Nanobody variants against a Chloroflexota antibiotic biosynthesis monooxygenase

The target was an antibiotic biosynthesis monooxygenase from Chloroflexota, or possibly one domain of it: MEVVMYIFQVHHYIKPESVEAYKSATLENALKTRLEPGVLRFEFFQDTADPTHFSLFEVYADMAARDAHLETEHFLKWKDVYLATQARKGEGHEFIAIYPEEGEWKKV

The starting binder was a nanobody, numbered here sequentially along its chain: QLQLVESGGGLVQAGGSMRLSCAASGTIWSAIIGWHRQAPGKQRELVAKIGSKYTTYDDSVKGRFTISRDNTKNTVYLQMNSLKVEDTAVYYCAAEVFKPRMDEYWGQGTQVTVSS

Co-folded model of the target and the binder:
């Protein structure tokens, strides 16, 4: 059975006073998440025009890898920090790979 | 698709207590769950949220309301004590899931009426 790579981009909107706590927790989560076998990318960005706006770019080998990520201790710990620091609900979008095409993505 | 069903609402005297339940049709372990309320003619407002262990409350209910979850029953509770007439509203359960689109799922609501 052929599996499909899962590509996800999320935006987080953080309370101004909580930016440093959010960054620290999200960096810790990212470092552990990239060690998960099915995670090909887990990249974390801050908006240059709005320092309270962040984005993550996530690529998983398949949906099962994403489901496994959501059950990890580091994700569940991060979730509490995210709840404590968010100013409002985040936004997310799914993508399919056009370039590089699926199969060209190597775990970093 | 996740479905949420609220229960436990009704009529209660001011100063009384009531517990609301939000039963989910599936696993909610990874979700952030919240209770919201909407009084007639007002905008819906957040009451409380719960993550894995962390809870947060609107200032108007702090010390009187407690949110809790039982993941084995896929259920979230709102214990409401020292109820005031101002707490009268339709109470909604909402789940913020970490799915691709960050979808939010809502229940149908349960009426809470606090009489003086």
């Amino acid at each position: 059975m052929e599996v499909v790579m899962y590509i996800f981009q999320v935006h987080h909107y953080i309370k101004p006073e909580s930016v440093e706590a959010y960054k620290s927790a999200t960096l810790e989560n990212a470092l552990k998440t990239r060690l998960e076998p099915g995670v090909l990318r887990f990249e974390f960005f801050q908006d240059t025009a709005d320092p309270t706006h962040f984005s993550l770019f996530e690529v998983y080998a398949d949906m099962a890898a994403r489901d496994a990520h959501l059950e990890t201790e580091h994700f569940l710990k991060w979730k509490d920090v995210y709840l404590a620091t968010q100013a409002r609900k985040g936004e997310g979008h799914e993508f399919i790979a056009i370039y590089p095409e699926e199969g060209e993505w190597k775990k970093v | 698709q996740l479905q949420l069903v609220e229960s436990g609402g009704g009529l209660v005297q001011a100063g009384g207590s009531m517990r609301l339940s939000c039963a989910a049709s599936g696993t909610i372990w990874s979700a952030i769950i919240g209770w919201h309320r909407q009084a007639p003619g007002k905008q819906r407002e957040l009451v409380a949220k719960i993550g894995s262990k962390y809870t947060t409350y609107d200032d108007s209910v702090k010390g009187r309301f407690t949110i809790s979850r039982d993941n084995t029953k896929n259920t979230v509770y709102l214990q409401m004590n020292s109820l005031k007439v101002e707490d009268t509203a339709v109470y909604y359960c909402a789940a913020e899931v970490f799915k691709p689109r960050m979808d939010e799922y809502w229940g149908q609501g349960t009426q809470v009426t606090v009489s003086s």

Nothing was measured in the lab, and every structure and outcome was a computed prediction.

The first step was Thr56Ile in the binder's CDR2, where threonine had no consistent contact with the target. The replacement appeared to improve predicted binding, and the variant became the current lead. Ile56 rested against target Leu83, probably giving that leucine a better nonpolar partner.

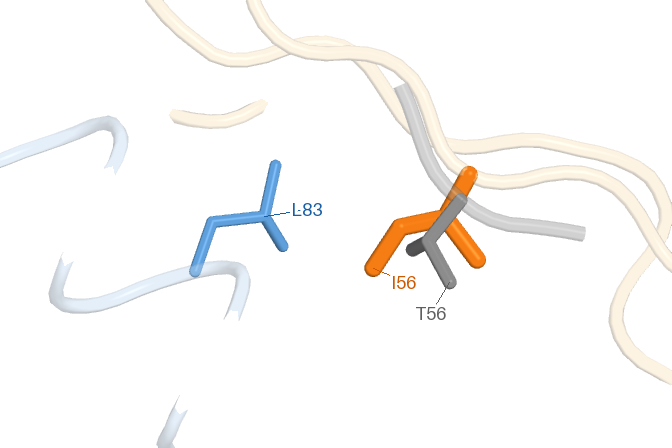
Thr56Ile beside target Leu83, with the old side chain in gray, the new one in orange and the target residue in blue. Dashes in these pictures mark polar contacts in a single prediction; some don't hold up in repeat predictions, and the text doesn't count them.

Glu104Gln changed a CDR3 glutamate that lay against target Lys89. Under this replacement, predicted binding was far worse, and Glu104 stayed. The variant could not be placed reliably on the target, so its contacts were unknown. Glutamine is similar in size but neutral, which suggested that a negative charge near Lys89 mattered.

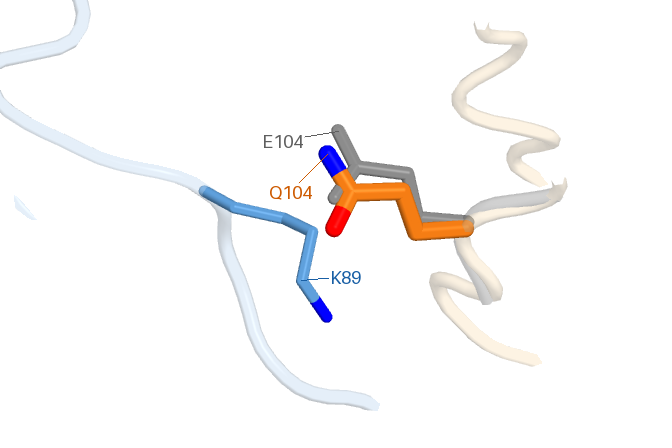
Glu104Gln near target Lys89, with the variant superimposed on the earlier design's pose.

Tyr54Phe removed the hydroxyl from a CDR2 tyrosine that touched target Asp80, Leu83 and Ala84 and made a backbone hydrogen bond to Asp80. Applied to this binder, it was predicted to yield a much looser complex and was dropped. No dependable binding arrangement emerged. The hydroxyl may have suited the polar surroundings of Asp80, but the tyrosine's contacts did not explain so large a loss.

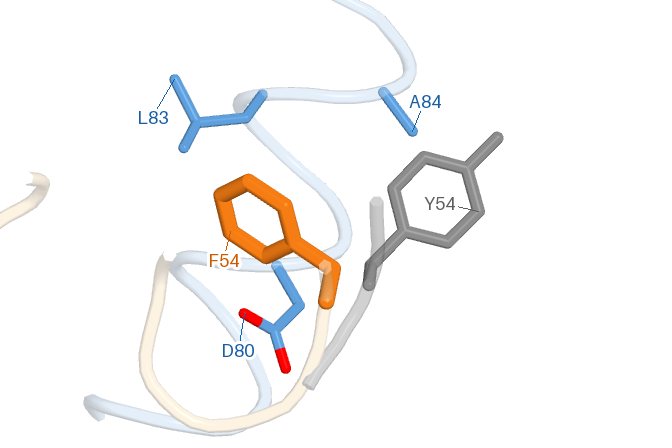
Tyr54Phe with target Asp80, Leu83 and Ala84.

Lys49Leu replaced a CDR2 lysine that leaned on target Leu83. Benchmarked against the current lead, the variant ranked far lower for predicted binding and was set aside. Its position on the target was uncertain. A branched leucine may have lacked the reach or the charge of lysine, even beside a nonpolar partner.

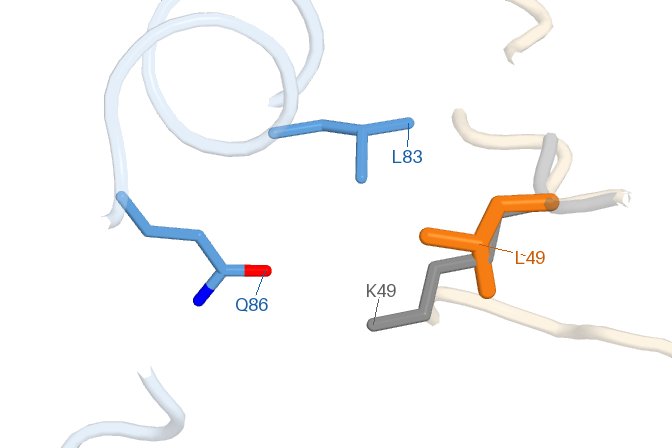
Lys49Leu near target Leu83 and Gln86, with the variant overlaid on the earlier design's pose.

In CDR1, Trp29Arg replaced a tryptophan that touched target Glu71 and made a backbone hydrogen bond to target Lys79. It was expected to improve binding and joined Ile56 in the current lead. Arg29 kept that bond, formed salt bridges with target Glu71 and Glu73, hydrogen-bonded to the Glu71 backbone and lay along target Leu76. A long, positive side chain probably suited this acidic patch better than an aromatic ring.

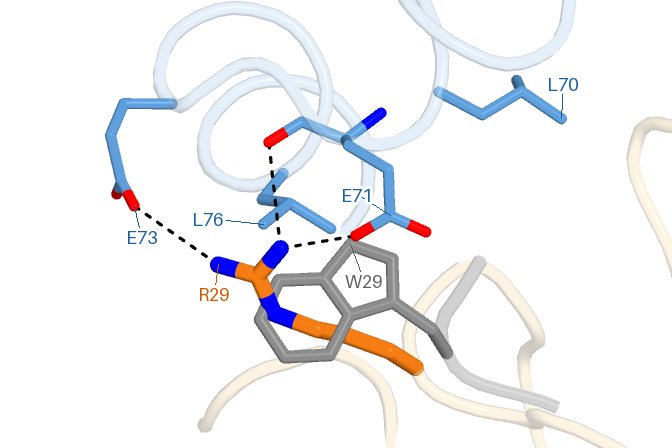
Trp29Arg with target Leu70, Glu71, Glu73 and Leu76.

Phe98Trp enlarged a CDR3 residue that sat among target Phe75, Trp78, Lys79 and Tyr82 and made a backbone hydrogen bond to target Arg66. It appeared to impair predicted binding severely and was not kept. Trp98 retained those contacts and reached target Leu70, while binder Arg29 lost its bond to the Glu71 backbone. The larger ring may have fitted only by shifting the binder.

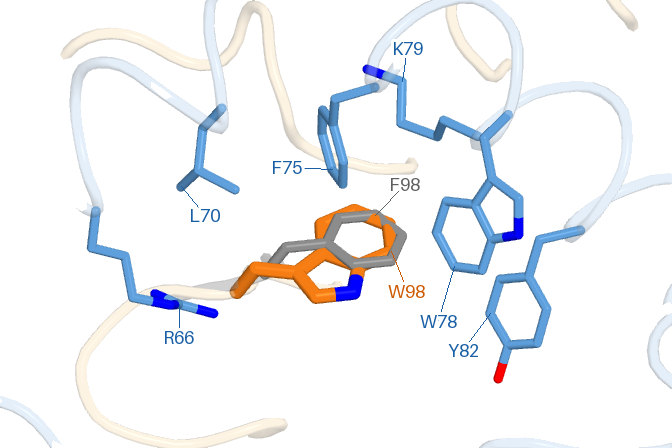
Phe98Trp among target Arg66, Leu70, Phe75, Trp78, Lys79 and Tyr82.

Phe98Tyr added a hydroxyl to the same ring in its largely aromatic pocket. Under this replacement, modelled binding was far worse, so phenylalanine remained. Tyr98 touched target Phe8 and His12 and hydrogen-bonded to the histidine, but left Lys79 and Tyr82. Binder Met102 gained a backbone bond to target Lys89, while binder Arg29 lost its links to Glu73 and the Glu71 backbone. The hydroxyl seemed to draw the ring out of its seat.

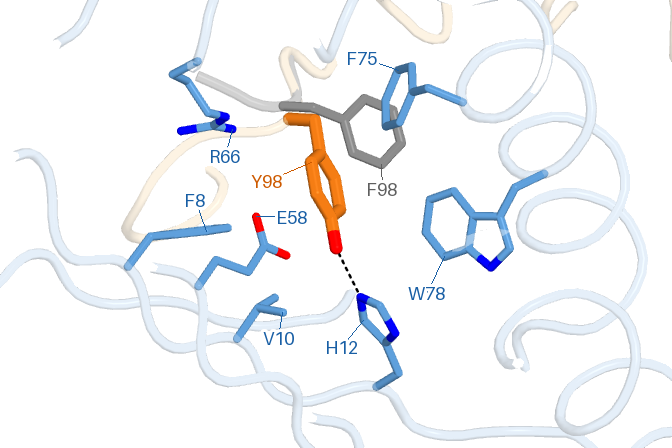
Phe98Tyr with target Phe8, Val10, His12, Glu58, Arg66, Phe75 and Trp78.

Ala31Tyr changed a CDR1 alanine whose contact was a backbone hydrogen bond to target Lys79. The replacement was predicted to yield a much looser binder and was discarded. Tyr31 kept the bond and added nothing, while binder Arg29 lost its hold on target Glu73 and the Glu71 backbone. The extra bulk probably displaced the loop.

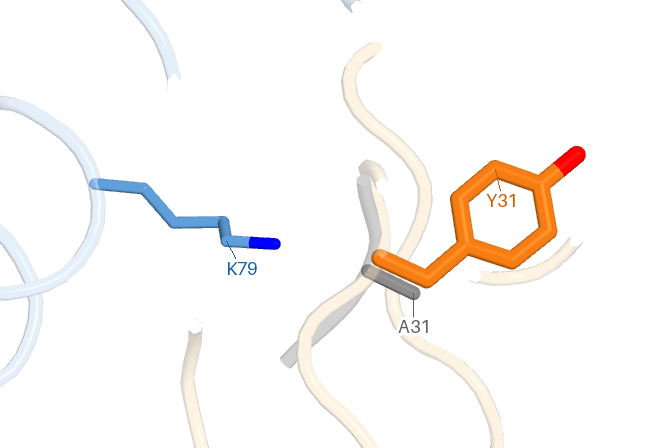
Ala31Tyr beside target Lys79.

Met102Glu replaced a CDR3 methionine that had no lasting target contact in the current lead. Benchmarked against that lead, the variant ranked higher for predicted binding, and Glu102 was carried forward with Arg29 and Ile56. The glutamate had no lasting contact either, so direct interactions did not explain the gain.

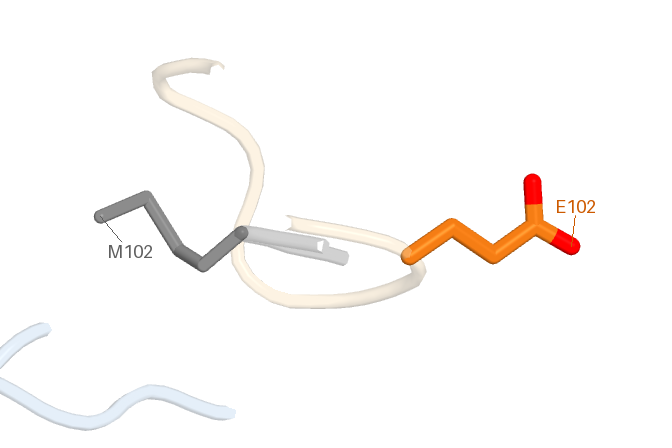
Met102Glu, with the old binder superimposed on the new pose and no target residue near enough to draw.

The next step applied Phe98Tyr to the lead carrying Glu102, in which the phenylalanine still touched target Phe75, Trp78, Lys79 and Tyr82. It was expected to weaken binding greatly and was dropped. Tyr98 gained target Phe8 and lost Tyr82, and binder Arg29, Ala31 and Ser52 lost their hydrogen bonds to Lys79. Once more, the hydroxyl seemed to move the ring and unsettle neighbouring loops.

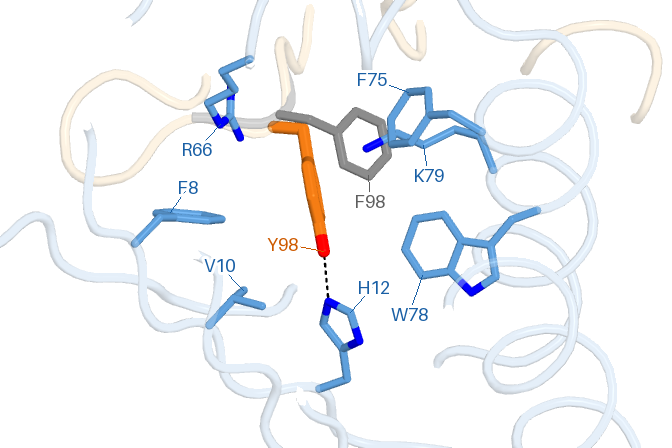
Phe98Tyr with target Phe8, Val10, His12, Arg66, Phe75, Trp78 and Lys79.

Tyr54Ala removed the CDR2 ring that lay over target Asp80, Leu83 and Ala84. This appeared to impair predicted binding, and Tyr54 was retained. Ala54 held on to Asp80 but no longer reached Leu83 or Ala84. Binder Arg29 also came off target Leu76, and binder Ser52 lost its bond to target Lys79. Reduced packing was a plausible cause, though it did not explain why alanine cost less than phenylalanine.

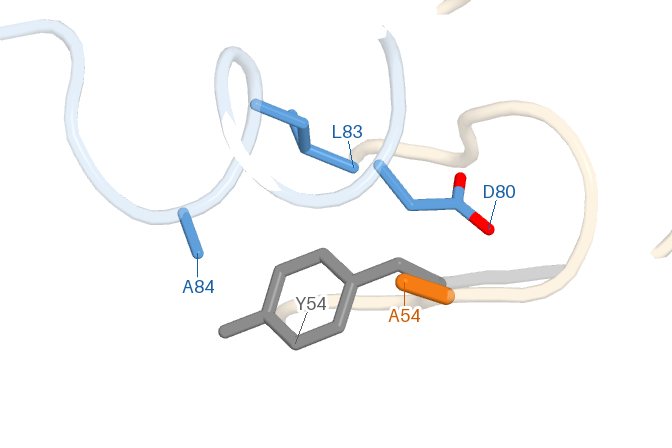
Tyr54Ala with target Asp80, Leu83 and Ala84.

Phe98Leu exchanged the ring in the target's aromatic pocket for a smaller, branched side chain. Under this replacement, computed binding was far worse, and the current lead stood. Leu98 touched target Lys79 and Tyr82 but lost Phe75, Trp78 and the Arg66 bond. Binder Lys99 picked up contacts, including a salt bridge with target Glu58, while binder Asp103 lost its bridge to target Lys89. Nonpolar character apparently was not enough without the ring's shape.

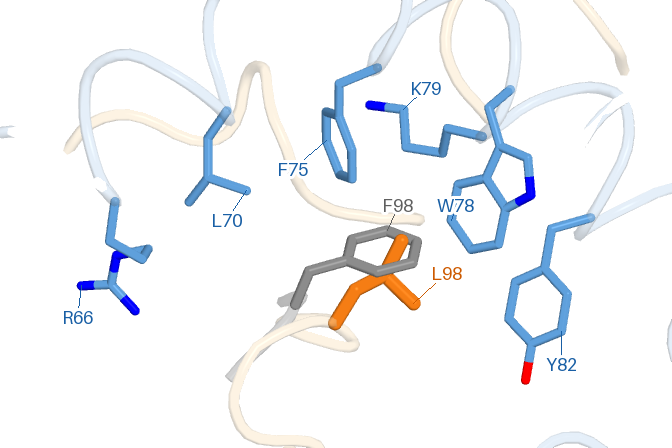
Phe98Leu among target Arg66, Leu70, Phe75, Trp78, Lys79 and Tyr82.

Phe98Pro put proline in place of the same pocket-filling phenylalanine. Applied to the current lead, it yielded a far looser predicted binder and was not adopted. Pro98 kept the backbone bond to target Arg66 and touched Leu70, but gave up Phe75, Trp78, Lys79 and Tyr82. Binder Pro100 also slipped off target Phe8 and His93. Proline was probably too short to fill the pocket.

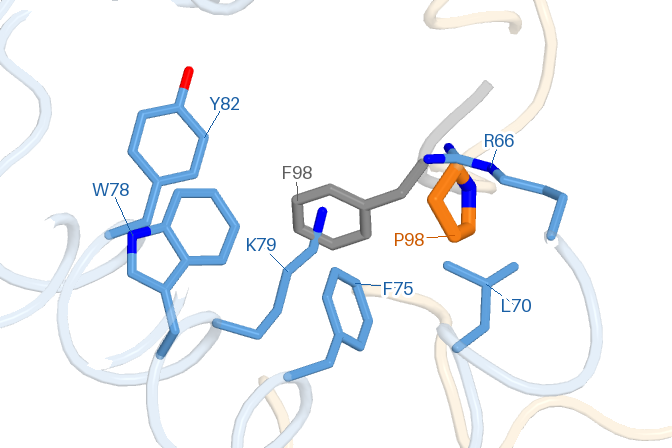
Phe98Pro among target Arg66, Leu70, Phe75, Trp78, Lys79 and Tyr82.

Pro100Leu changed a CDR3 proline that rested on the target's strands at Phe8, Gly92, His93 and Glu94. Against the current lead, the variant ranked lower for predicted binding and was left behind. Leu100 only grazed target Tyr6 and Glu94, although binder Lys99 gained contact with target Leu70. Proline's compact, rigid ring probably held the loop close to the strands.

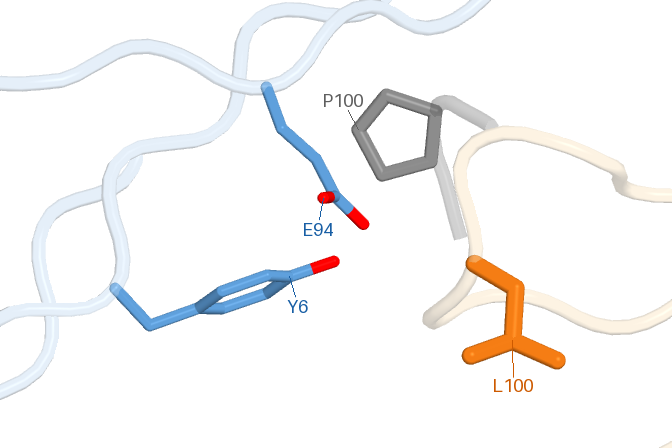
Pro100Leu near target Tyr6 and Glu94, with the old binder overlaid on the new pose.

Ile32Asp replaced a CDR1 isoleucine nestled against target Lys79 and Leu83. It was expected to weaken binding sharply, so Ile32 stayed. Asp32 formed a salt bridge with Lys79 but lost Leu83, and binder Arg29 and Ala31 lost their backbone bonds to Lys79. The charge pair apparently could not make up for the missing nonpolar contact and hydrogen bonds.

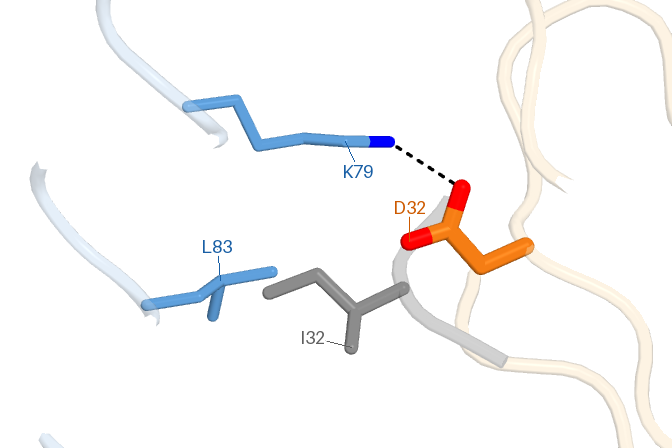
Ile32Asp with target Lys79 and Leu83.

Pro100Ser placed a small polar residue where proline met target Phe8, Gly92, His93 and Glu94. With serine there, predicted binding appeared to suffer, and proline was kept. Ser100 made only glancing contact with target Tyr6, Phe8 and Glu94. Binder Glu96 came against target Lys89, while binder Glu104 lost its salt bridge to that lysine. As with leucine, the likely cost was the loss of proline's shape and stiffness.

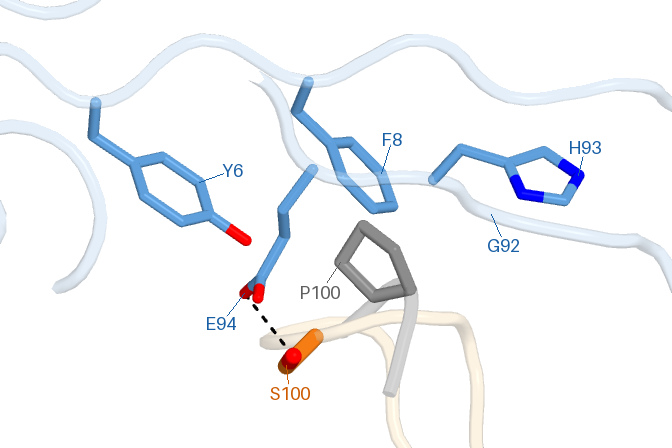
Pro100Ser with target Tyr6, Phe8, Gly92, His93 and Glu94.

Ser52Gln lengthened a CDR2 residue that hydrogen-bonded to target Lys79 and the Leu76 backbone, and through its own backbone to Asp80. Under this replacement, predicted binding was worse, and Ser52 remained. Gln52 kept the Asp80 bond and touched Leu76 but lost the side-chain hydrogen bonds, probably because it was too long to put its polar end where the hydroxyl had been.

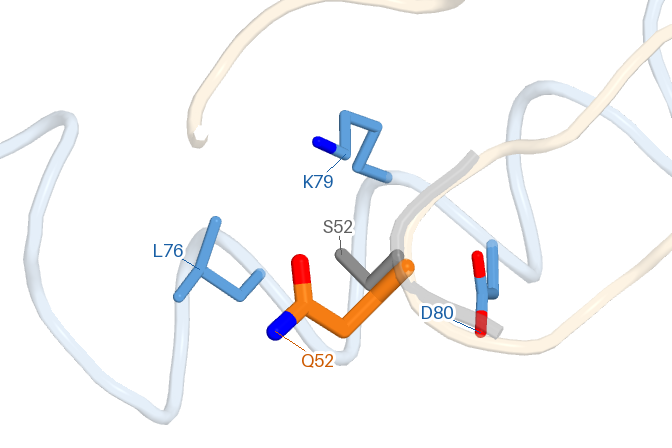
Ser52Gln with target Leu76, Lys79 and Asp80.

The best design overall combined Trp29Arg, Thr56Ile and Met102Glu. It ranked far above the start for predicted binding, and its interface was modelled with confidence.

Its sequence was: QLQLVESGGGLVQAGGSMRLSCAASGTIRSAIIGWHRQAPGKQRELVAKIGSKYTIYDDSVKGRFTISRDNTKNTVYLQMNSLKVEDTAVYYCAAEVFKPREDEYWGQGTQVTVSS

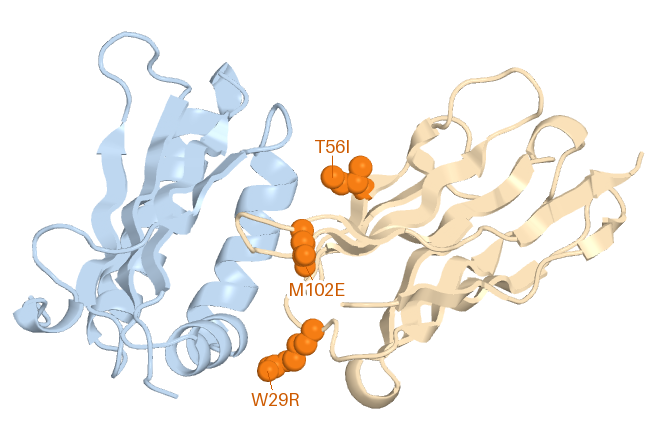
The final complex, with the target in pale blue, the binder in pale orange and the side chains that differ from the start as orange spheres.

The predictions favored a binder that gripped the target's helical stretch from Phe75 to Ala84. Binder position 98 called for phenylalanine, since larger, smaller and hydroxyl-bearing replacements all did far worse. Binder Ile32, Tyr54 and Ile56 covered target Leu83, while the CDR1 and CDR2 backbones and a short Ser52 hydrogen-bonded to target Lys79 and Asp80. Around this core, the preferred binder residues were arginine at 29 facing target Glu71, proline at 100 against the strands, and glutamate at 104, which joined Asp103 in pairing with target Lys89. Lysine at 49 and glutamate at 102 were also favored, for less clear reasons.

The predictions argued against bulk at binder positions 31 and 52, a negative charge at 32, a neutral amide at 104 and trimming the tyrosine at 54. They also disfavored new salt bridges or hydrogen bonds that came at the expense of existing packing and backbone bonds.